Researcher: Which surface of the target does this nanobody cover?

Modeller: A mostly helical face of a DUF4375 domain-containing protein from Pseudomonadota, where a leucine-rich patch lies among polar residues beside the N-terminal loop. All structures and binding outcomes here are computed, not measured.

Researcher: The target sequence is: MAGLSEDDILRRPLADIERMLPDEHPTAYYLYAARLFQEGRKDDSVFWFYAGQLRYRFYLSANPGLPPDGDPAVMSSLNATIGQTINEYAGGDVQLWSGSIDRALAWDAATDNGFTSKTAHNKQWNEVRTGLSQLRDMITSQADQIRAQRAKAGMPNR

The starting nanobody is: DVQLVESGGGLVQAGGSLRLSCAASGFTSKLYLLYWGRQAPGKGREWVSGILLDFGIIAYASSVKGRFTISRDNAKNTLYLQMNNLKPEDTALYYCARIDFPYFPDPRTYWGQGTQVTVSS

A model of the two together, with the target as the first chain:
Amino acid sequence: MAGLSEDDILRRPLADIERMLPDEHPTAYYLYAARLFQEGRKDDSVFWFYAGQLRYRFYLSANPGLPPDGDPAVMSSLNATIGQTINEYAGGDVQLWSGSIDRALAWDAATDNGFTSKTAHNKQWNEVRTGLSQLRDMITSQADQIRAQRAKAGMPNR
Amino acid sequence: DVQLVESGGGLVQAGGSLRLSCAASGFTSKLYLLYWGRQAPGKGREWVSGILLDFGIIAYASSVKGRFTISRDNAKNTLYLQMNNLKPEDTALYYCARIDFPYFPDPRTYWGQGTQVTVSS
């Protein structure tokens, strides 16, 4: 299969996209998360965003020589745009937020990576997983602070 | 042949306003990210604001949120950045960029040449 096209991301049945994602460049996860969010499947969008972010960070860690204005810059732009929307939603429910990260870690462990080999880059794989686990732990440990900061900013807490 | 052309920069007093434009031509993809970045003298590039078409996702850097507004005129294929309450620290070369997703083996980011914004104190 030649991989996902922009038309696939926009129109293909969700289950079909999800079967294809493990073999795709991690940008596809971000775009899929954006579609899910637009369609009102916001909890699932948080999960797929973090699965994509984990696998993108893995890809970059395994390929440190990539041009900075290429794939590294693309991830930064996706985090700045899609990530802002996702995290503003996720932060309103700290249990959902940390739980979605746990789901992404579990899914990644159980699912092969057809884009960046876990066995060829096992050190980098473990490092990026540790980083995401640390984010999950920080979210959990700072739940009250997160709720307080959101209330101060006029953002909803669910 | 694809092209991004910025305009609307200039010299403005602190507290003033400017509207930047980025005219796009030659692009065929339906799913893409358009954004504004800026680079101040002696500093790295800073992401400012972006929009993900077809999903309508808009985001702003915290330093400009509430002062800057990104928008698009579909008929003119033009991206805008309305900049209000400008500050001297907003002085930079402002550029637009487009990221086409993710189905091509080639680099997918396209940049304009930029338009200078200078905010006097």

Numbering runs sequentially along each chain, not by an antibody scheme. Each round edits the baseline, the best binder so far. Is L33K with F55W and F101Y better, worse or a tie?

Modeller: Predicted far worse. In the baseline, L33 in CDR1 meets target S77 and T81, F55 in CDR2 lies against target L10, A34, R35 and Q38, and F101 in CDR3 touches target L31 and L78. The variant cannot be placed reliably, so trouble from the added charge or bulk is only an inference.

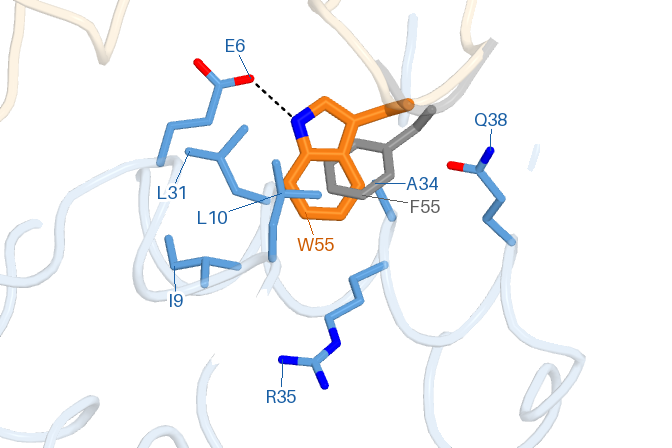
F55W near target L10, A34, R35 and Q38, with the old side chain gray, the new one orange and target residues blue. Each close-up shows one of several predicted models, with close polar atoms joined by dashes; the text follows the consensus of the predictions, so the two can differ.

Researcher: What is the expected outcome of L31Y, D54Y and Y103Q?

Modeller: Likely impaired. Binder Y31 gains a hydrogen bond to target D7 but loses leucine's backbone bond to target E6 and its contact with target I9 and L31. In CDR2, Y54 trades a bond to target Q38 for contact with target L10, while Q103 in CDR3 leaves target S5. Binder K30 also loses its salt bridge to target D7.

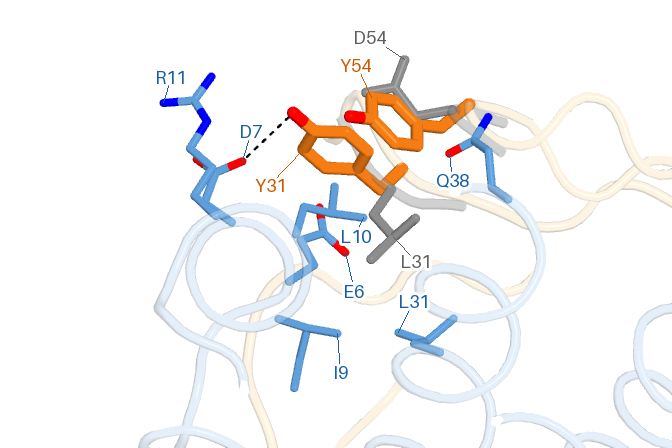
L31Y and D54Y with target E6, D7, L10 and Q38.

Researcher: Does Y35F with F101I compromise recognition?

Modeller: Yes, the prediction is far worse, with no dependable bound structure. Y35 in CDR1, which only grazes target S77, loses its hydroxyl, and binder F101 loses the ring that meets target L31 and L78. Isoleucine may cover those leucines poorly, but neither edit is isolated.

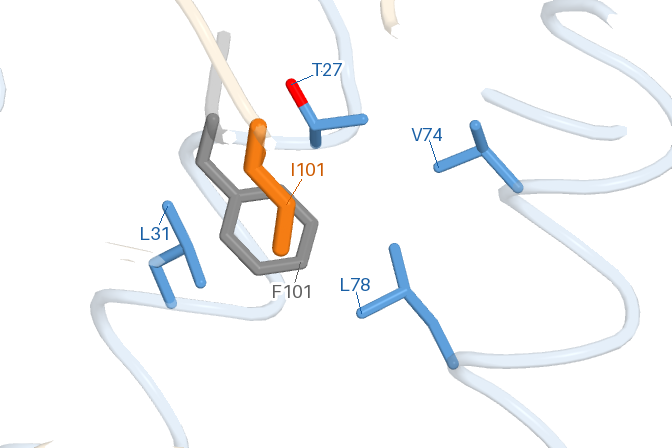
F101I among target T27, L31, V74 and L78.

Researcher: If the binder carried P105N, would binding get stronger?

Modeller: Yes, it is predicted to get far stronger. This CDR3 proline has no steady target contact, whereas asparagine hydrogen-bonds to the backbone of target M1 and rests against target H25. Binder F104 gains contact with target E6, though binder D54 loses its bond to target Q38. A polar side chain and freer backbone may help the loop settle. This becomes the baseline.

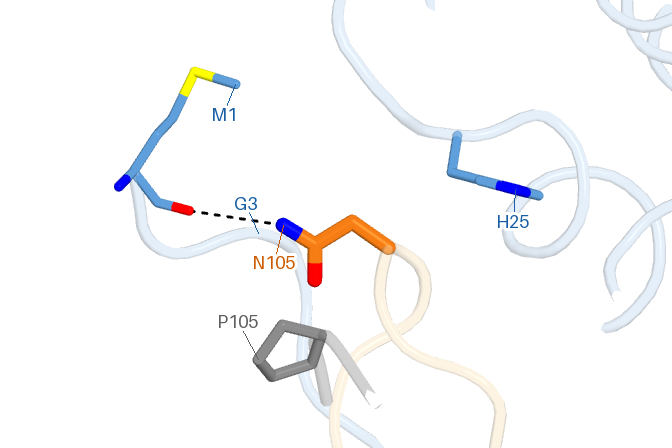
P105N near target M1, G3 and H25, with the old binder overlaid on the newly positioned one.

Researcher: Tell me if L31Y, D54G and F104W compromise binding.

Modeller: No, predicted binding is about the same. Binder Y31 again loses the backbone bond to target E6, while binder G54 restores one to target Q38. Binder W104 keeps phenylalanine's backbone pairing with target L4 and its contact with target I9, A28 and L31. Gains and losses may cancel, and the baseline stays.

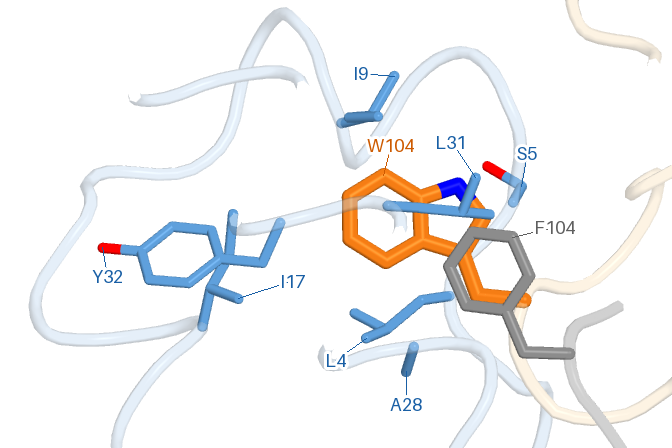
F104W beside target L4, I9, A28 and L31.

Researcher: Better, worse or a tie for L33Y, F101Y and T109N?

Modeller: Far worse, as modelled. Binder Y33 adds hydrogen bonds to target S77 and T81 but leaves target L78. Binder Y101 reaches the backbone of target L4, and N109 in CDR3 bonds to that of target D69. Meanwhile binder P102 and F104 lose their backbone pairing with target E6 and L4. The new bonds may come at the expense of loop fit.

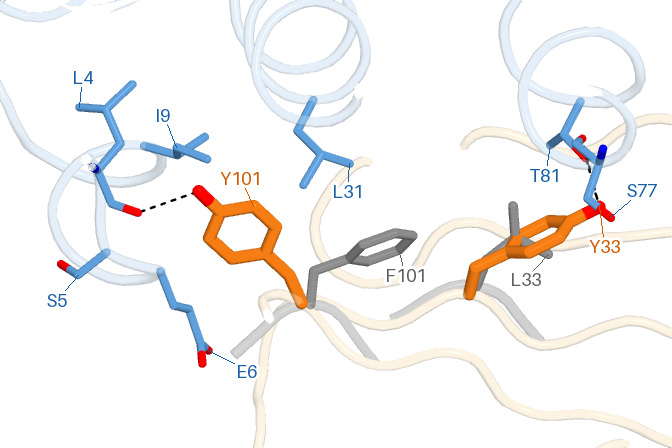
F101Y and L33Y with target L4, E6, L31, S77 and T81.

Researcher: Does recognition suffer with K30H and F55V?

Modeller: Yes, it is predicted to suffer badly. In CDR1, H30 keeps the backbone bond to target E6 and avoids lysine's like charge near target R11, but forfeits the salt bridge to target D7. Binder V55 still reaches target A34 and Q38, but no longer L10 or R35. Either loss could matter.

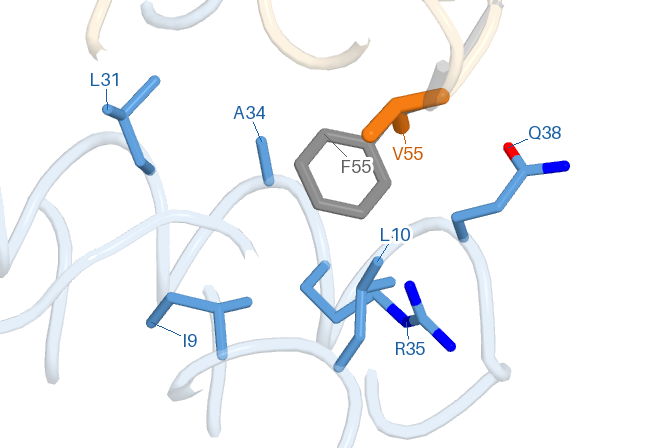
F55V facing target L10, A34, R35 and Q38.

Researcher: Would S29F, G50N and D54V strengthen binding?

Modeller: No, it is expected to weaken greatly. Binder S29, G50 and D54 only brush target E6, T81 and Q38, respectively, and the variant has no trustworthy placement. Asparagine might crowd the space glycine leaves in CDR2, but the contacts cannot settle the cause.

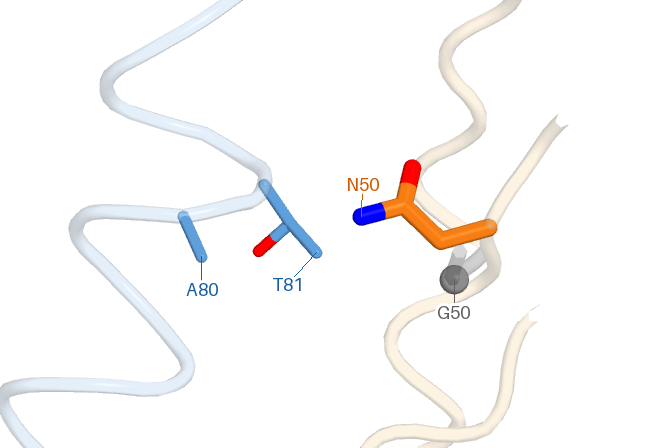
G50N beside target A80 and T81.

Researcher: Tell me whether S29Y with Y103W harms binding.

Modeller: Yes, severely in the prediction. Y29 in CDR1 leans on target E6 more than serine does, and binder W103 extends tyrosine's contact with target S5 across target A2, G3 and L4. These added contacts do not explain the decline.

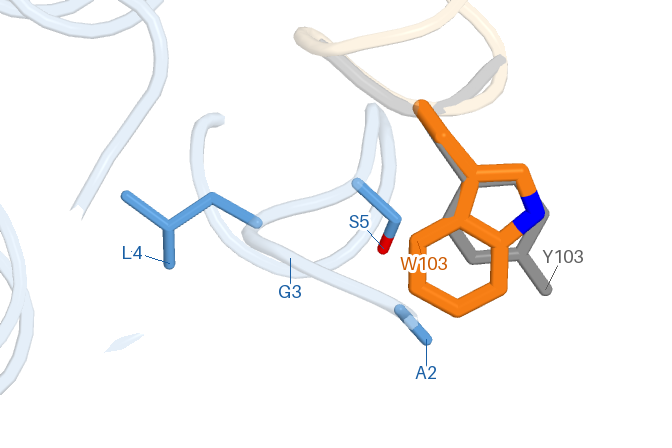
Y103W along target A2, G3, L4 and S5.

Researcher: How would you tag P102K with T109H: better, worse or tie?

Modeller: Better, by prediction. Binder T109 only skims target V74, whereas histidine bonds to the backbone of target D69 and touches target A73. In CDR3, K102 still touches target E6 but lacks proline's backbone pairing with it. Binder D54 regains its bond to target Q38, while binder F104 loses its bond to target L4. Histidine may secure this edge, though the credit cannot be divided. Both edits enter the baseline.

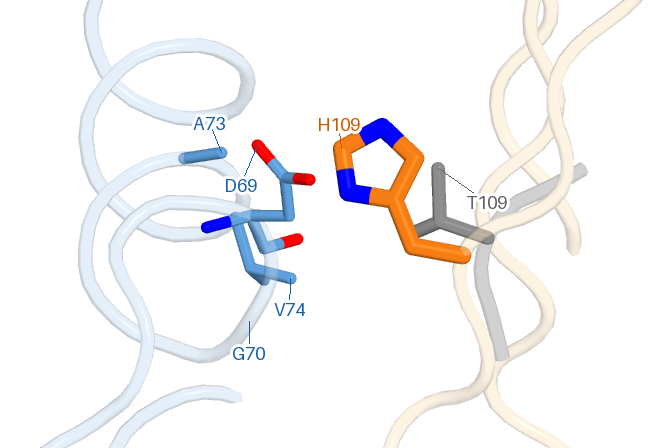
T109H near target D69, G70, A73 and V74.

Researcher: What do you expect from P107A against that baseline?

Modeller: Likely comparable binding. This CDR3 proline sits against target V74, which alanine hardly reaches. That small nonpolar contact seems to contribute little, and the baseline keeps proline.

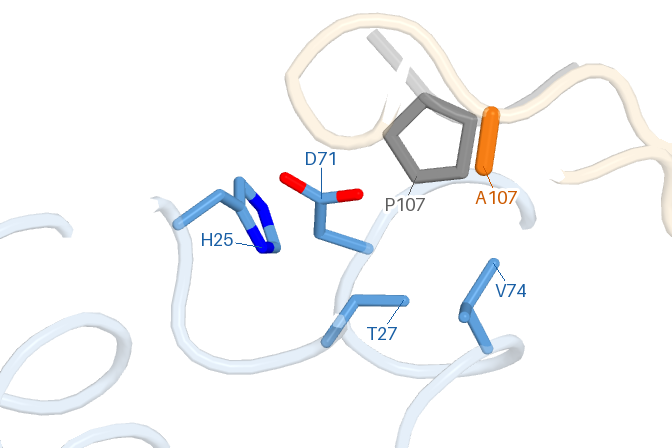
P107A with target H25, T27, D71 and V74.

Researcher: Do D54T and I58R compromise recognition?

Modeller: No, modelled recognition is essentially unaffected. Binder T54 keeps the bond to target Q38, which uses the binder's backbone and so needs no aspartate. Position 58 in CDR2 only grazes the target around Q84 with either side chain. Neither edit is kept.

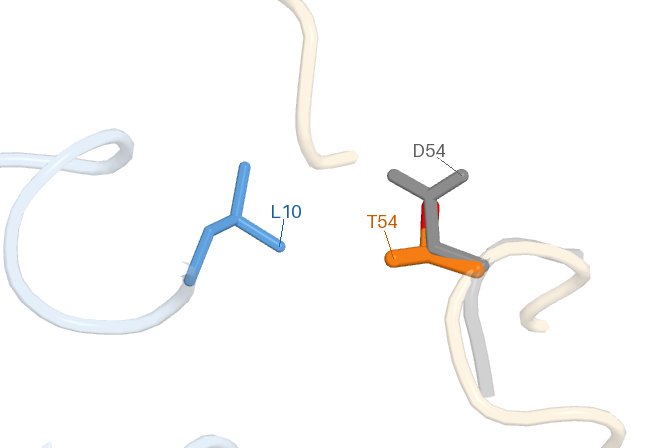
D54T near target L10.

Researcher: Would D54L alone make binding stronger?

Modeller: No, it is predicted to stay about the same. Leucine preserves the backbone bond to target Q38 and adds contact with target L10, but binder L31 shifts away from target I9 and L10. Nonpolar contact may simply be redistributed, and the baseline stands.

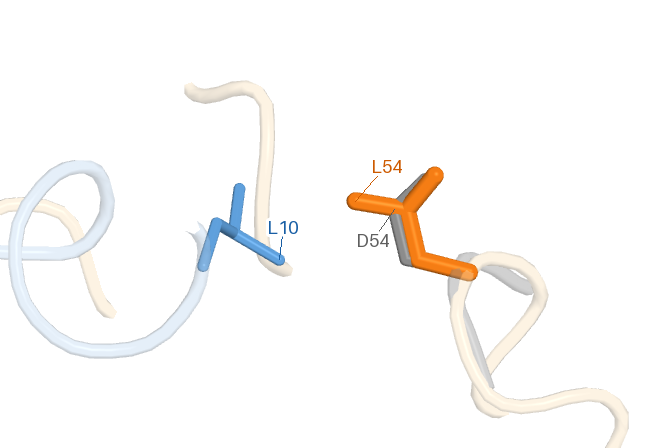
D54L beside target L10.

Researcher: Tell me if F55I compromises binding.

Modeller: Yes, predicted binding is weaker. Isoleucine touches target L10, A34, R35 and Q38, just as phenylalanine does, but binder D54 loses its bond to target Q38 and binder I57 leaves target I82. The flat ring plausibly seats CDR2 better than a branched side chain.

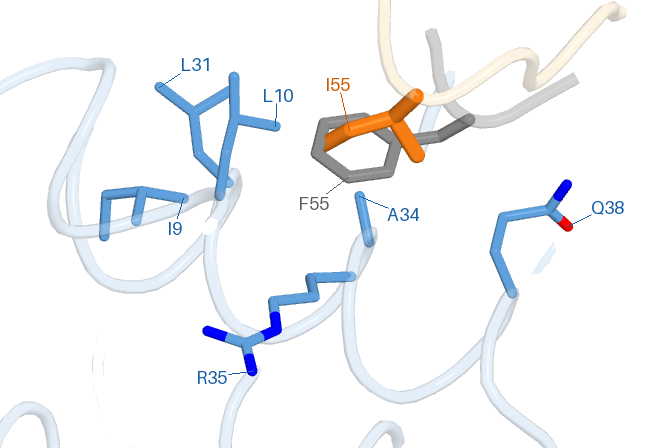
F55I among target L10, A34, R35 and Q38.

Researcher: Is the variant with L31W, F55Y and I57V better, worse or tied?

Modeller: Computed to be far worse. Binder W31 keeps leucine's contacts and adds target L31. Binder Y55 gains a backbone bond to target Q38 but leaves target A34. Binder I57 lies against target A34, T81 and I82, whereas the shorter valine scarcely reaches the surface. Looser CDR2 packing is one possible cause.

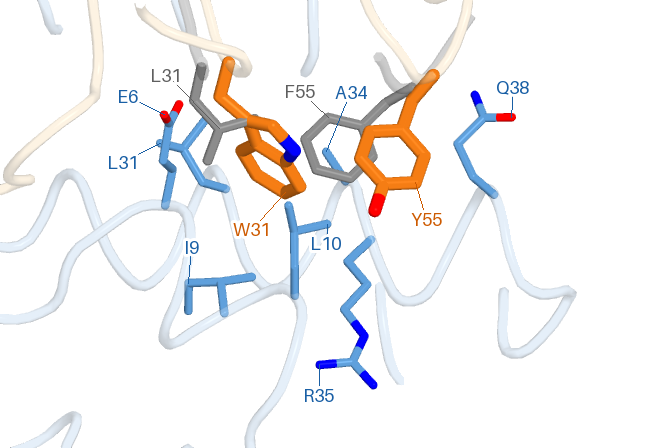
F55Y and L31W with target E6, L10, L31, A34 and Q38.

Researcher: What is the outlook for L31W with P107R?

Modeller: Likely much impaired. Binder W31 holds target E6 but loses leucine's contact with target I9 and L10. Binder R107 exchanges contact with target V74 for a hydrogen bond to target H25 and a salt bridge to target D71. Tryptophan may fit CDR1 poorly, though both variants containing it carry other edits.

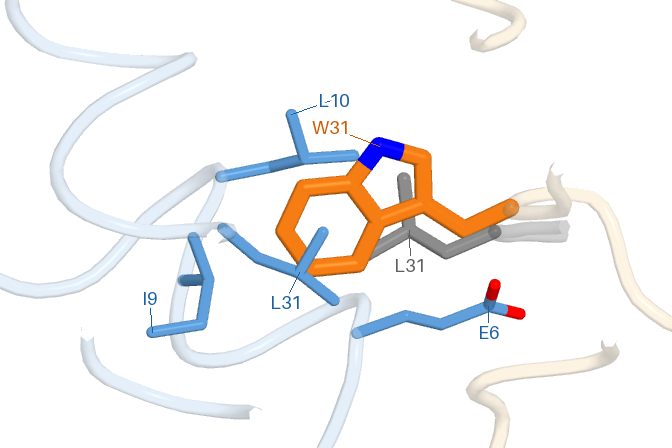
L31W against target E6, I9, L10 and L31.

Researcher: Is recognition compromised by L52I, K102R and F104A?

Modeller: No, it is predicted to improve. In CDR2, I52 keeps target I82 and swaps target L31 for T81. Binder R102 regains backbone pairing with target E6. Binder A104 gives up most of phenylalanine's contacts, keeping target A28, but pairs with the backbone of target L4. A better backbone fit may outweigh the lost ring, though no edit is isolated. All three join the baseline.

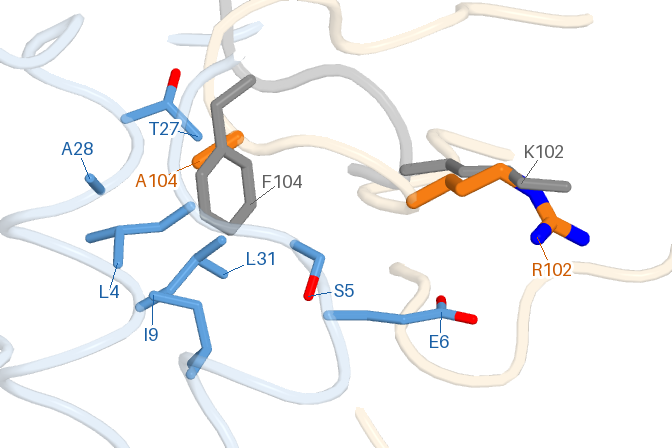
F104A and K102R near target L4, S5, E6 and A28.

Researcher: If the binder carried S29R and A59H, would it bind more strongly?

Modeller: No, it is expected to bind far more weakly. Binder R29 replaces serine's hydrogen bond to target E6 with a salt bridge. In CDR2, H59 keeps alanine's contact with target T81 and Q84 and adds bonds to target T85. However, binder Y60 loses its backbone bond to target Q84, and binder F55 leaves target L31. The larger side chains may displace their neighbours.

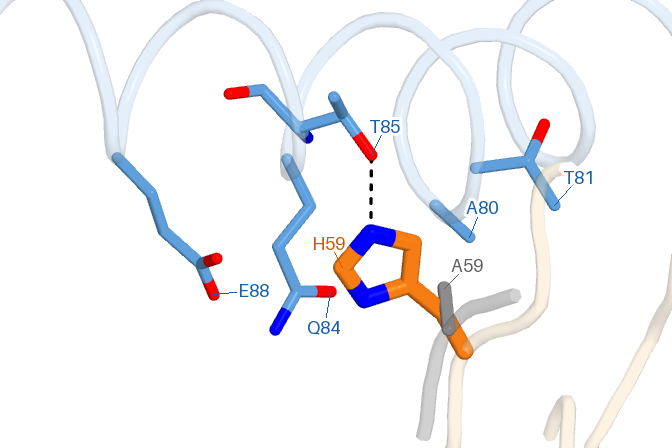
A59H beside target T81, Q84, T85 and E88.

Researcher: Which design ranks best overall?

Modeller: The one carrying L52I, P102R, F104A, P105N and T109H relative to the start. Its predicted binding is far better, and its interface is confidently modelled.

Its sequence is: DVQLVESGGGLVQAGGSLRLSCAASGFTSKLYLLYWGRQAPGKGREWVSGIILDFGIIAYASSVKGRFTISRDNAKNTLYLQMNNLKPEDTALYYCARIDFRYANDPRHYWGQGTQVTVSS

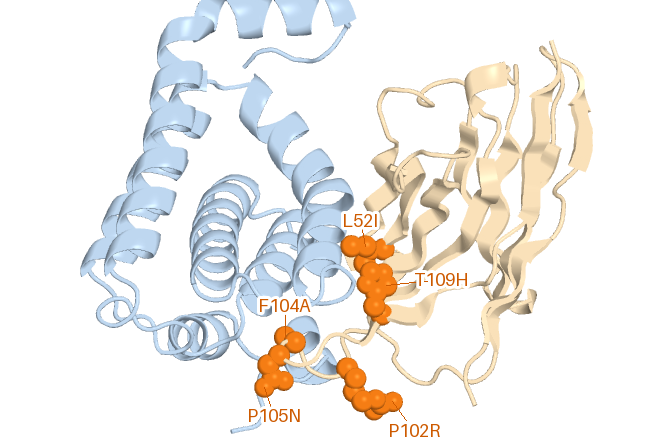
The whole final complex, with the target pale blue, the binder pale orange and side chains that differ from the start as orange spheres.

Researcher: What does this target want from a binder?

Modeller: The predictions favor a nonpolar core, with binder L31, F55 and F101 around target L31, and binder L33, W47, I52 and I57 along the helix bearing target T81. The clearest side-chain preference is phenylalanine over isoleucine at binder position 55. Around that core, binder K30, R45 and K65 pair with target D7, D69 and E88.

In CDR3, they favor asparagine over proline at 105 and, as parts of combined edits, arginine at 102 and alanine at 104, whose backbones pair with the target's N-terminal stretch, plus histidine at 109 by target D69. Binder position 54 tolerates threonine or leucine, and 107 tolerates alanine.

They disfavor variants that enlarge binder S29, L33, G50 or A59, replace binder F101, or put tryptophan at binder position 31, though that evidence comes from combined edits. Overall, the predictions favor preserving the core's fit over adding bulk to reach new contacts.